# Tuning a nanobody against a Blautia HPr protein

The starting design is a nanobody that sits against a strand of its target, an HPr family phosphocarrier protein from Blautia, and reaches the neighboring loops and helix. All structures and binding effects here are computed, and none of these binders has been made or assayed.

Target sequence: MTTANKTIKINDIEAAKKLVSAAVRCPFDIDIVSKGKIFIDAKSILGVLSLGIEEPLELKYEGYDENFESIVSSMLS

Starting nanobody: DVQLVESGGGLVQPGGSLRLSCAASGRTFSIYAMGWFRQAPGKEREFIGAIKVSSGRTYYALSEKGRFTISRDNSKNTLYLQMNSLRPEDTAVYYCAASIEPGGYGERFMDYWGQGTLVTVSS

Folding the sequences together gives this model.
């Protein structure tokens, strides 16, 4: 189906909360990869908060959600 | 509590294959993810890959380059690692791990660990 692999940065805690809030509404898995080797569930606030501020991250998912895409577009690096 | 027991390690020649098993027991219904790690002598423990139990989605470290396959038998609560085209640098103690909280799939997210099984790749 639709496959996405995007590079994002999470600039602050409010951005992290927005990403997680949008991600939990999606019926598909959404993964964040840090440094090519640290895999985080984007639906877990604890997981996402473990990531570095302004660290370049890979966002990966198979699916589409208009609201989620809007939130992600504001974080593209 | 969750108990994890690895098996299937041993001596194998370069180019050979091994399948490792990790049997989970105890409160297995609470497991969020399971993963494989390895530690060669004098090195830090290395993430191999993991599986999210609810979806079956797998995650692999980039360095393994498709030689290793992770699978899980839900009916037996058993995690597998199929290792092919083994090389001497794959010699390590292989660990199974499990997490009970959503978060991530790497070492820092794992709550329970097995004792490890030794794999030696040598001619």
């Amino acid at each position: 189906m639709t496959t996405a692999n995007k590079t994002i940065k999470i600039n602050d805690i409010e951005a992290a909360k927005k990403l997680v809030s949008a991600a939990v509404r999606c019926p598909f898995d959404i993964d964040i990869v840090s440094k090519g080797k640290i895999f985080i569930d984007a639906k877990s606030i604890l997981g996402v908060l473990s990531l570095g501020i302004e660290e370049p991250l890979e966002l990966k998912y198979e699916g589409y959600d208009e609201n989620f895409e809007s939130i992600v577009s504001s974080m593209l690096s | 509590d969750v108990q994890l027991v690895e098996s299937g390690g041993g001596l194998v020649q370069p180019g050979g294959s091994l399948r490792l098993s990790c049997a989970a027991s105890g409160r297995t219904f609470s497991i969020y993810a399971m993963g494989w790690f390895r530690q060669a002598p004098g090195k830090e423990r290395e993430f191999i890959g993991a599986i999210k139990v609810s979806s079956g989605r797998t995650y692999y470290a980039l360095s393994e380059k498709g030689r290793f396959t992770i699978s899980r038998d839900n009916s037996k609560n058993t995690l597998y690692l199929q290792m092919n085209s083994l090389r001497p640098e794959d010699t390590a103690v292989y660990y199974c791990a499990a997490s009970i909280e959503p978060g991530g799939y790497g070492e820092r997210f794992m709550d329970y660990w097995g004792q490890g099984t030794l794999v030696t790749v040598s001619s």

Numbering is sequential along each chain rather than by an antibody scheme, and residues belong to the binder unless marked as the target's.

In CDR3, the backbones of G103 and Y105 pair with those of target D41 and F39, while F109 rests against target I40. In CDR2, K52, S55, R57 and Y59 face an acidic patch made of target D29, D31 and D41. Y32 in CDR1 also reaches target D41, and framework F47 lies against target F39. Each variant is built from the best design so far, the incumbent, and compared with it.

## 1. R57→L + G103→S + G106→S

R57 forms a salt bridge with target D31, G103 bonds to the backbone of target D41, and G106 grazes target F39. What does R57→L + G103→S + G106→S do?

Predicted affinity falls, and no reliable pose emerges. Losing the charge pair or crowding the loop could be responsible, but the mutations cannot be separated.

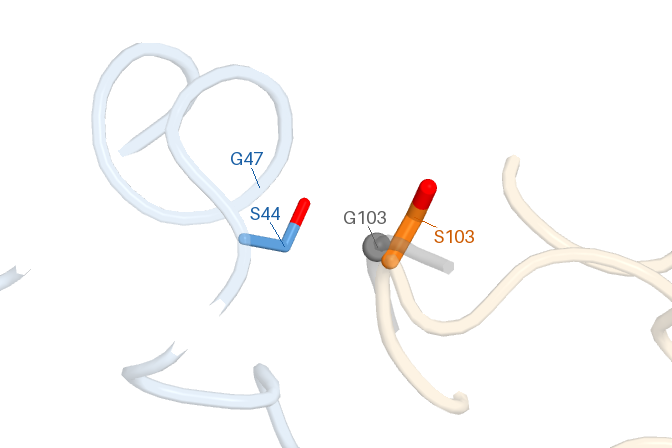
G103→S near target S44 and G47, with the old side chain in gray, the new one in orange and target residues in blue. Only one of the repeated predictions is pictured each time, with dashes for its possible hydrogen bonds; the text counts only contacts that most of the models share.

## 2. Y105→F

Y105 lies against target F39 and pairs with its backbone. Does Y105→F, which removes the hydroxyl, matter?

Predicted binding is about unchanged, so the starting design remains the incumbent. F105 keeps the same contacts, suggesting that the hydroxyl adds little.

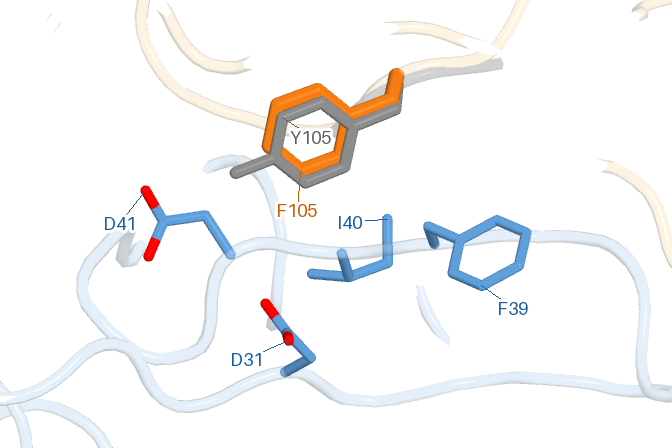
Y105→F with target D31, F39, I40 and D41.

## 3. S99→R

S99 in CDR3 has no lasting contact with the target. How does S99→R fare?

It is predicted to impair binding, and the nanobody's placement becomes uncertain. No lost contact explains this, though a bulky charged residue might disturb the base of the loop.

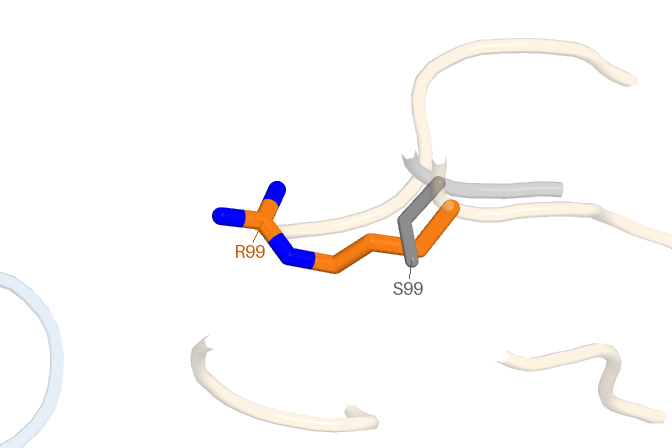
S99→R, with no target residue near enough to be drawn.

## 4. P102→I + Y105→F + G106→N

The backbone of P102 bonds to target S44, Y105 lies on target F39, and G106 only brushes that residue. What follows from P102→I + Y105→F + G106→N?

Predicted affinity rises sharply, and this variant becomes the incumbent. I102 retains the backbone bond and nestles against target D41, K43 and S44. F105 keeps the tyrosine's contacts. N106 hydrogen-bonds to the backbone of target K37 and F39 and touches target I38, while R57 gains packing against target D31.

Since Y105→F alone is neutral, the gain probably comes from the added surface of isoleucine, the amide of asparagine reaching the strand's backbone, or both.

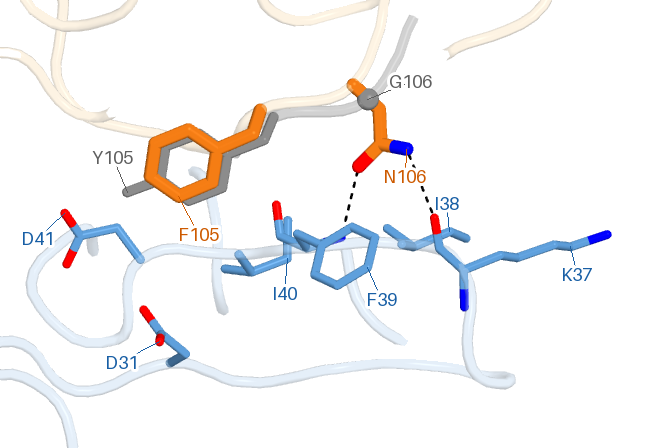
Y105→F + G106→N beside target D31 and the target strand from K37 to D41.

## 5. K52→L + R57→F + R108→S

K52 pairs with the charges of target D29 and D41, R57 pairs with target D31, and R108 now just skims target S50. What happens when K52→L + R57→F + R108→S removes these positive charges?

The result is a far poorer predicted binder with no dependable pose. A likely cause is that hydrophobic side chains cannot replace the salt bridges to the acidic patch.

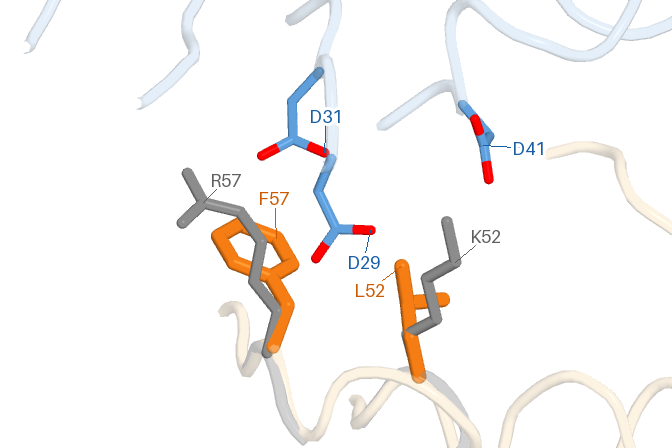
K52→L + R57→F near target D29, D31 and D41, with the variant laid onto the incumbent's pose.

## 6. G103→A

G103 meets target D41 backbone to backbone. What is the effect of adding a methyl group with G103→A?

Predicted affinity falls steeply. A103 keeps its backbone bond and K52 gains a salt bridge to target D31, but N106 loses its bonds to target K37 and F39, and R57 its packing against target D31. Glycine may permit a loop shape that places N106 well, which would explain effects beyond the mutated position.

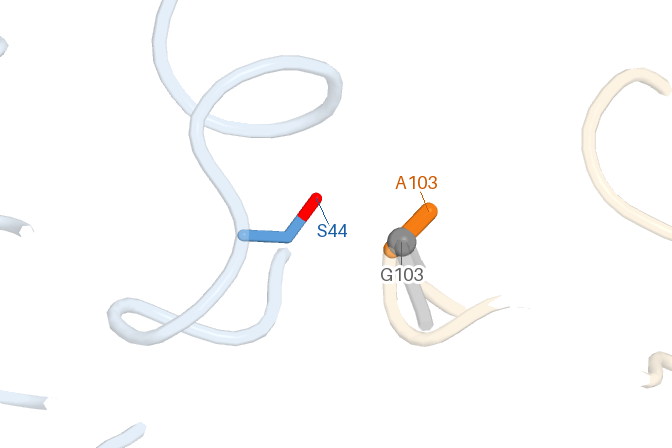
G103→A beside target S44.

## 7. R108→P

R108 in CDR3 makes only glancing contact with target S50. Where does R108→P lead?

It is predicted to improve binding, and the incumbent now carries P108 along with I102, F105 and N106. Proline has no persistent target contact, so the contacts do not explain the gain. Its ring may restrict CDR3 to a useful shape.

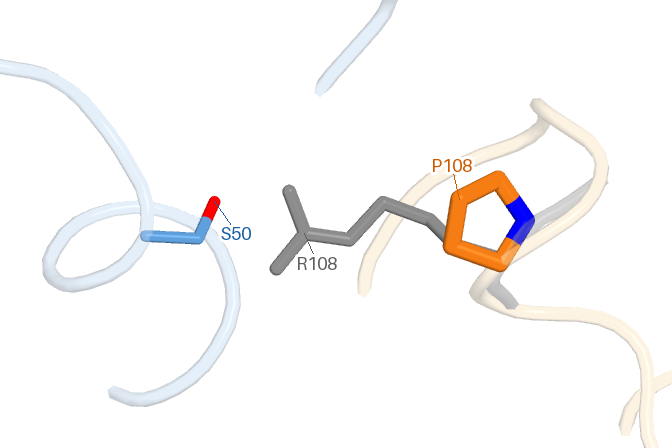
R108→P near target S50.

## 8. Y59→R + G103→D + N106→L

Y59 hydrogen-bonds to target D31 and leans on target F39, while G103 and N106 bond to the target strand's backbone. What comes of Y59→R + G103→D + N106→L?

This is a much poorer predicted binder, and its pose is unresolved. Leucine cannot make the amide's hydrogen bonds and position 103 is already known to be sensitive, but losing the tyrosine ring may also contribute.

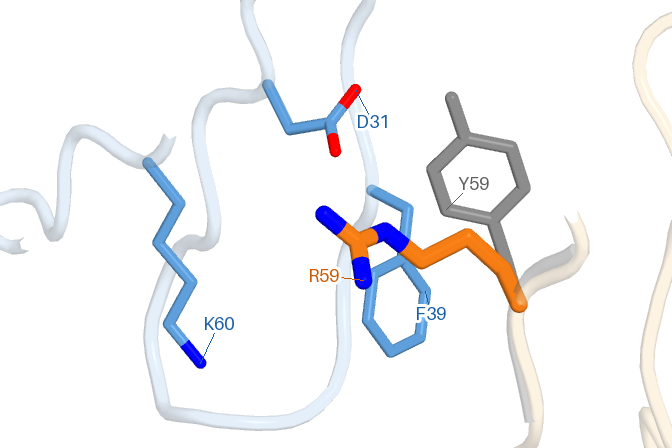
Y59→R near target D31, F39 and K60, with the variant overlaid on the incumbent's pose.

## 9. F105→V

F105 contacts target F39 through both packing and a backbone bond. How does the smaller, branched side chain of F105→V compare?

It is predicted to impair binding severely. V105 keeps both kinds of contact, and others appear, including K52 with target D31 and F109 with target G47. The contacts alone therefore give no explanation; perhaps an aromatic ring, whether tyrosine or phenylalanine, covers this surface more fully.

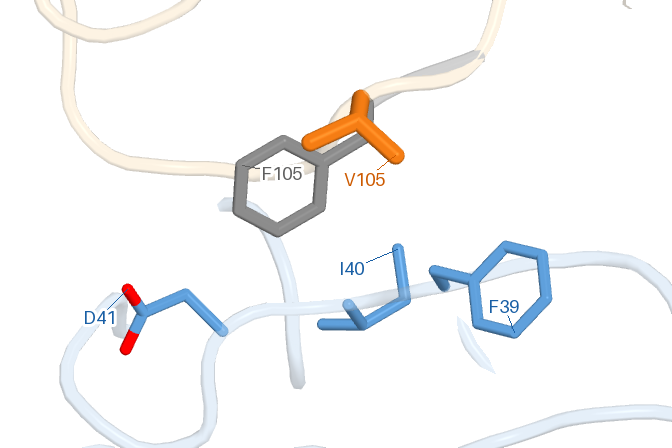
F105→V with target F39, I40 and D41.

## 10. N106→I

N106 hydrogen-bonds to the backbone of target K37 and F39. What does N106→I, a hydrophobic replacement of similar size, change?

Predicted affinity falls a long way, and no trustworthy pose remains. Isoleucine's side chain cannot form hydrogen bonds, so this single mutation supports the idea that the amide helps anchor the loop.

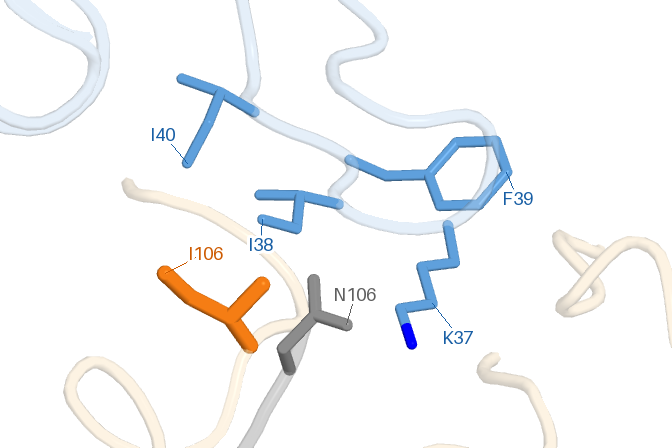
N106→I alongside target K37, I38, F39 and I40.

## 11. F109→L

F109 rests on target I40. Does F109→L, still hydrophobic but no longer aromatic, make a difference?

It yields a far poorer predicted binder that cannot be placed with confidence. Leucine probably fails to fill the space that the flat ring occupies.

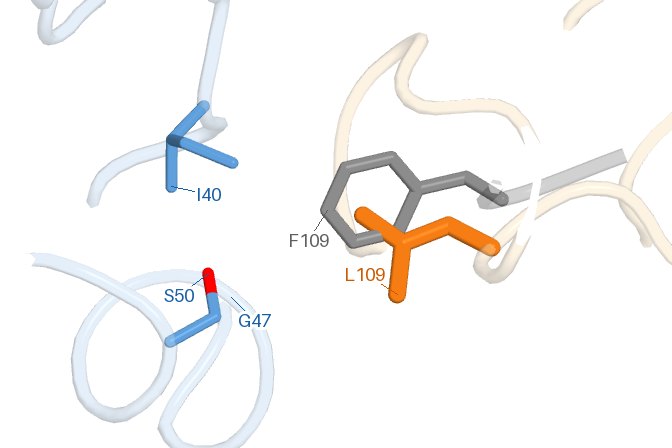
F109→L near target I40, G47 and S50.

## 12. P108→K

P108 has no regular partner on the target. What happens when P108→K puts a long, positive side chain there?

Predicted affinity falls markedly. K108 only grazes target S50, much as arginine does. Both flexible, charged residues trail proline, which fits a role for this position in shaping the loop.

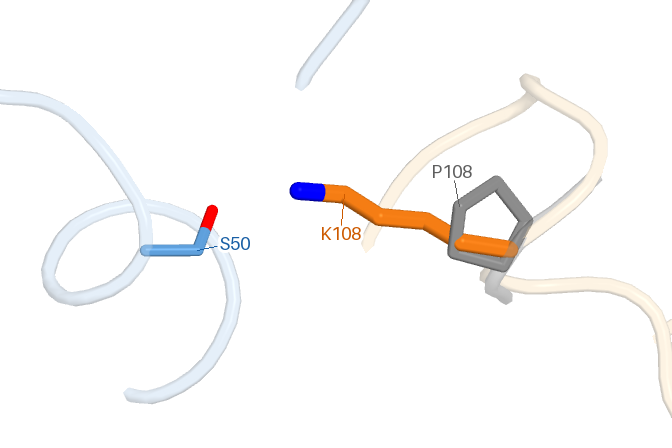
P108→K near target S50.

## 13. S55→Q + I102→S + F105→D

S55 bonds to target D29, I102 lies against target D41, K43 and S44, and F105 covers target F39. How does the design respond to S55→Q + I102→S + F105→D?

The combination is predicted to impair binding greatly and leaves the pose in doubt. Replacing hydrophobic CDR3 residues with small polar ones plausibly removes packing, although the longer glutamine may share the blame.

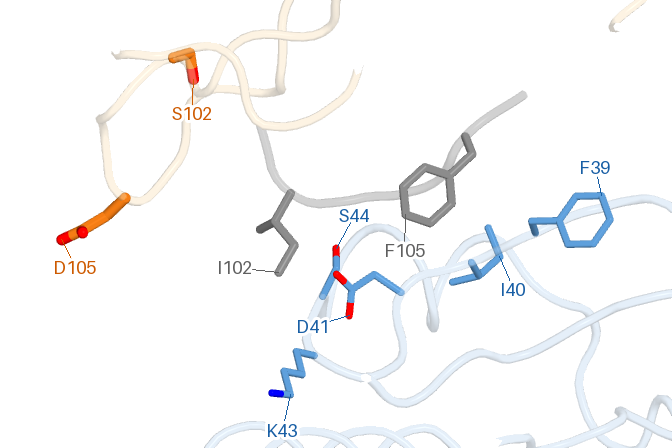
I102→S + F105→D near target F39, D41, K43 and S44, with the variant placed in the incumbent's pose.

## 14. K52→H + S55→N + F109→W

K52 bridges target D29 and D41, S55 also bonds to target D29, and F109 touches target I40. What is the result of K52→H + S55→N + F109→W?

Predicted affinity falls heavily, with no settled pose. Histidine is shorter than lysine and mostly uncharged, and tryptophan may be too large for the site, but no single cause can be assigned.

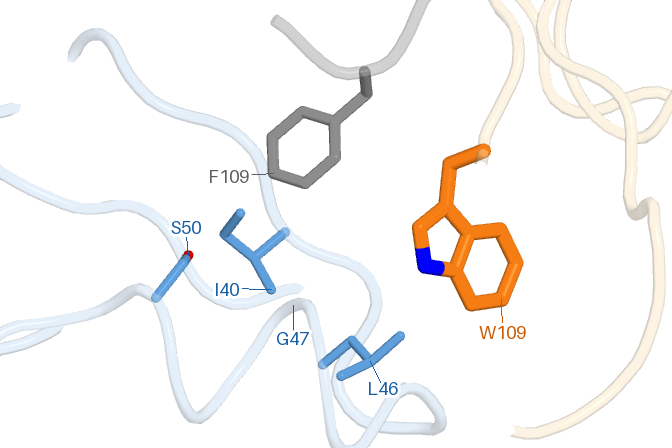
F109→W among target I40, L46, G47 and S50, with the variant superimposed on the incumbent's pose.

## 15. R57→H + G103→Y + N106→D

R57 pairs with target D31, while G103 and N106 hold the target strand's backbone. What does R57→H + G103→Y + N106→D bring?

A much poorer predicted binder results, and its placement is unclear. Histidine probably gives up the salt bridge, tyrosine may distort the loop, and aspartate lacks the hydrogen-bond donor of asparagine's side chain.

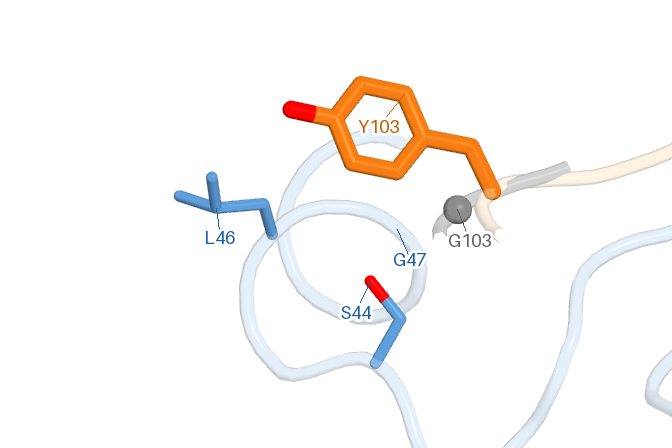
G103→Y near target S44, L46 and G47.

## 16. Y32→T + I102→V + G103→S

Y32, I102 and G103 all contact target D41, and I102 also reaches target K43 and S44. How does Y32→T + I102→V + G103→S turn out?

It is predicted to impair binding. T32 loses steady contact with the target, and V102 retains only the packing against target D41. S103 keeps its backbone bond and touches target L46, and N106 touches target I38. These additions apparently do not offset the losses.

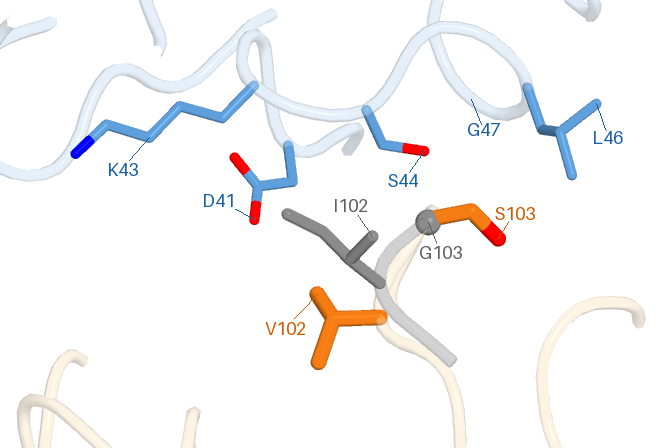
I102→V + G103→S with target D41, K43, S44, L46 and G47.

## 17. K52→R + I102→R + N106→I

K52 pairs with target D29 and D41, I102 sits against target D41, K43 and S44, and N106 bonds to the target strand. What is the net effect of K52→R + I102→R + N106→I?

Predicted affinity falls sharply, despite new salt bridges from R52 to target D31 and from R102 to target D41. R102 also comes close to the like charge of target K43, and I106 touches target I38 without the former hydrogen bonds. N106→I is very costly alone and could account for the result.

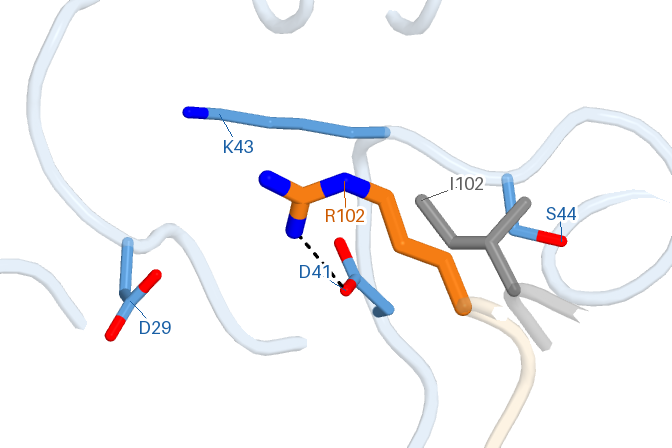
I102→R with target D29, D41, K43 and S44.

## 18. Y32→D

Y32 lies against target D41 and hydrogen-bonds to it. What does Y32→D do here?

The variant is a poorer predicted binder. D32 makes no stable target contact, and I102 loses its packing against target K43 and S44. Aspartate seems too short to stand in for tyrosine, and its charge is ill suited to an acidic neighbor.

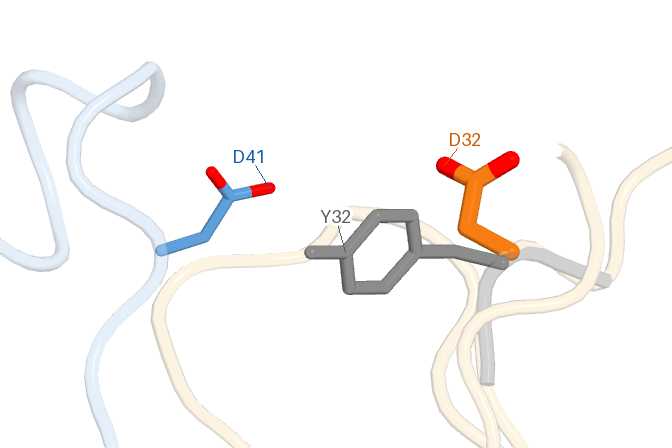
Y32→D near target D41.

## 19. S55→K

S55 hydrogen-bonds to target D29. What happens when S55→K places a positive charge by this acidic residue?

The mutation is predicted to impair binding strongly. K55 bonds to the backbone of target P27 instead of pairing with target D29, while F109 gains contact with target G47. Lysine appears to overshoot a partner that serine is the right length to meet.

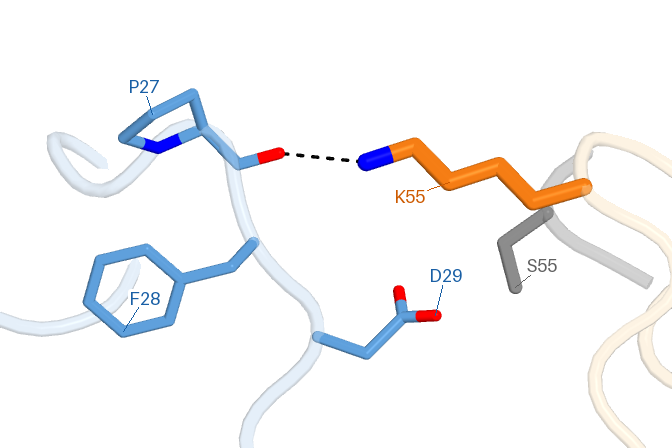
S55→K beside target P27, F28 and D29.

## The resulting design and what the target favors

The best design is variant 7, which carries P102→I + Y105→F + G106→N + R108→P. It is a far better predicted binder than the start, and its interface is modelled with confidence.

Final sequence: DVQLVESGGGLVQPGGSLRLSCAASGRTFSIYAMGWFRQAPGKEREFIGAIKVSSGRTYYALSEKGRFTISRDNSKNTLYLQMNSLRPEDTAVYYCAASIEIGGFNEPFMDYWGQGTLVTVSS

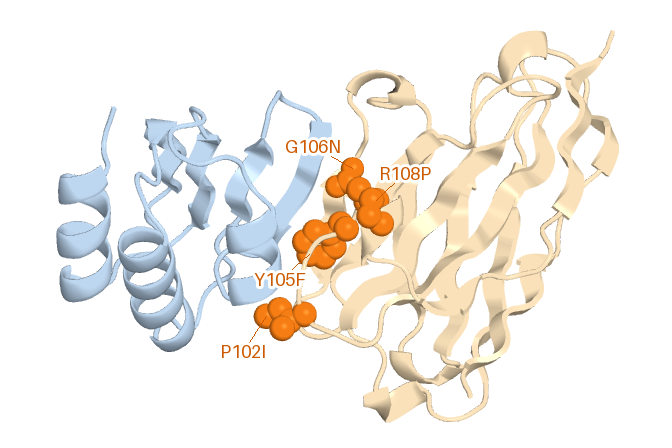
The whole final complex, with the target in pale blue, the binder in pale orange and side chains that differ from the start as orange spheres.

The predictions favor a CDR3 that follows the target strand from K37 to D41, with glycine at 103, an aromatic ring at 105 and asparagine at 106 bonding to the target's backbone. Around these, they favor phenylalanine at 109 against target I40, proline at 108, probably for loop shape, and isoleucine at 102, although no variant isolates its contribution.

At the target's acidic patch, the favored design keeps positive K52 and R57, a short hydrogen-bonding S55, and tyrosines at 32 and 59. Single mutations support the choices at 32 and 55, whereas the evidence for 52, 57 and 59 comes only from combinations.

The predictions argue against a side chain at 103, smaller aliphatic residues at 105 or 109, a hydrophobic residue at 106 and aspartate at 32. They also discourage adding positive charge at 55, 99 or 108: even on this acidic site, a charge seems useful only where its reach matches a partner.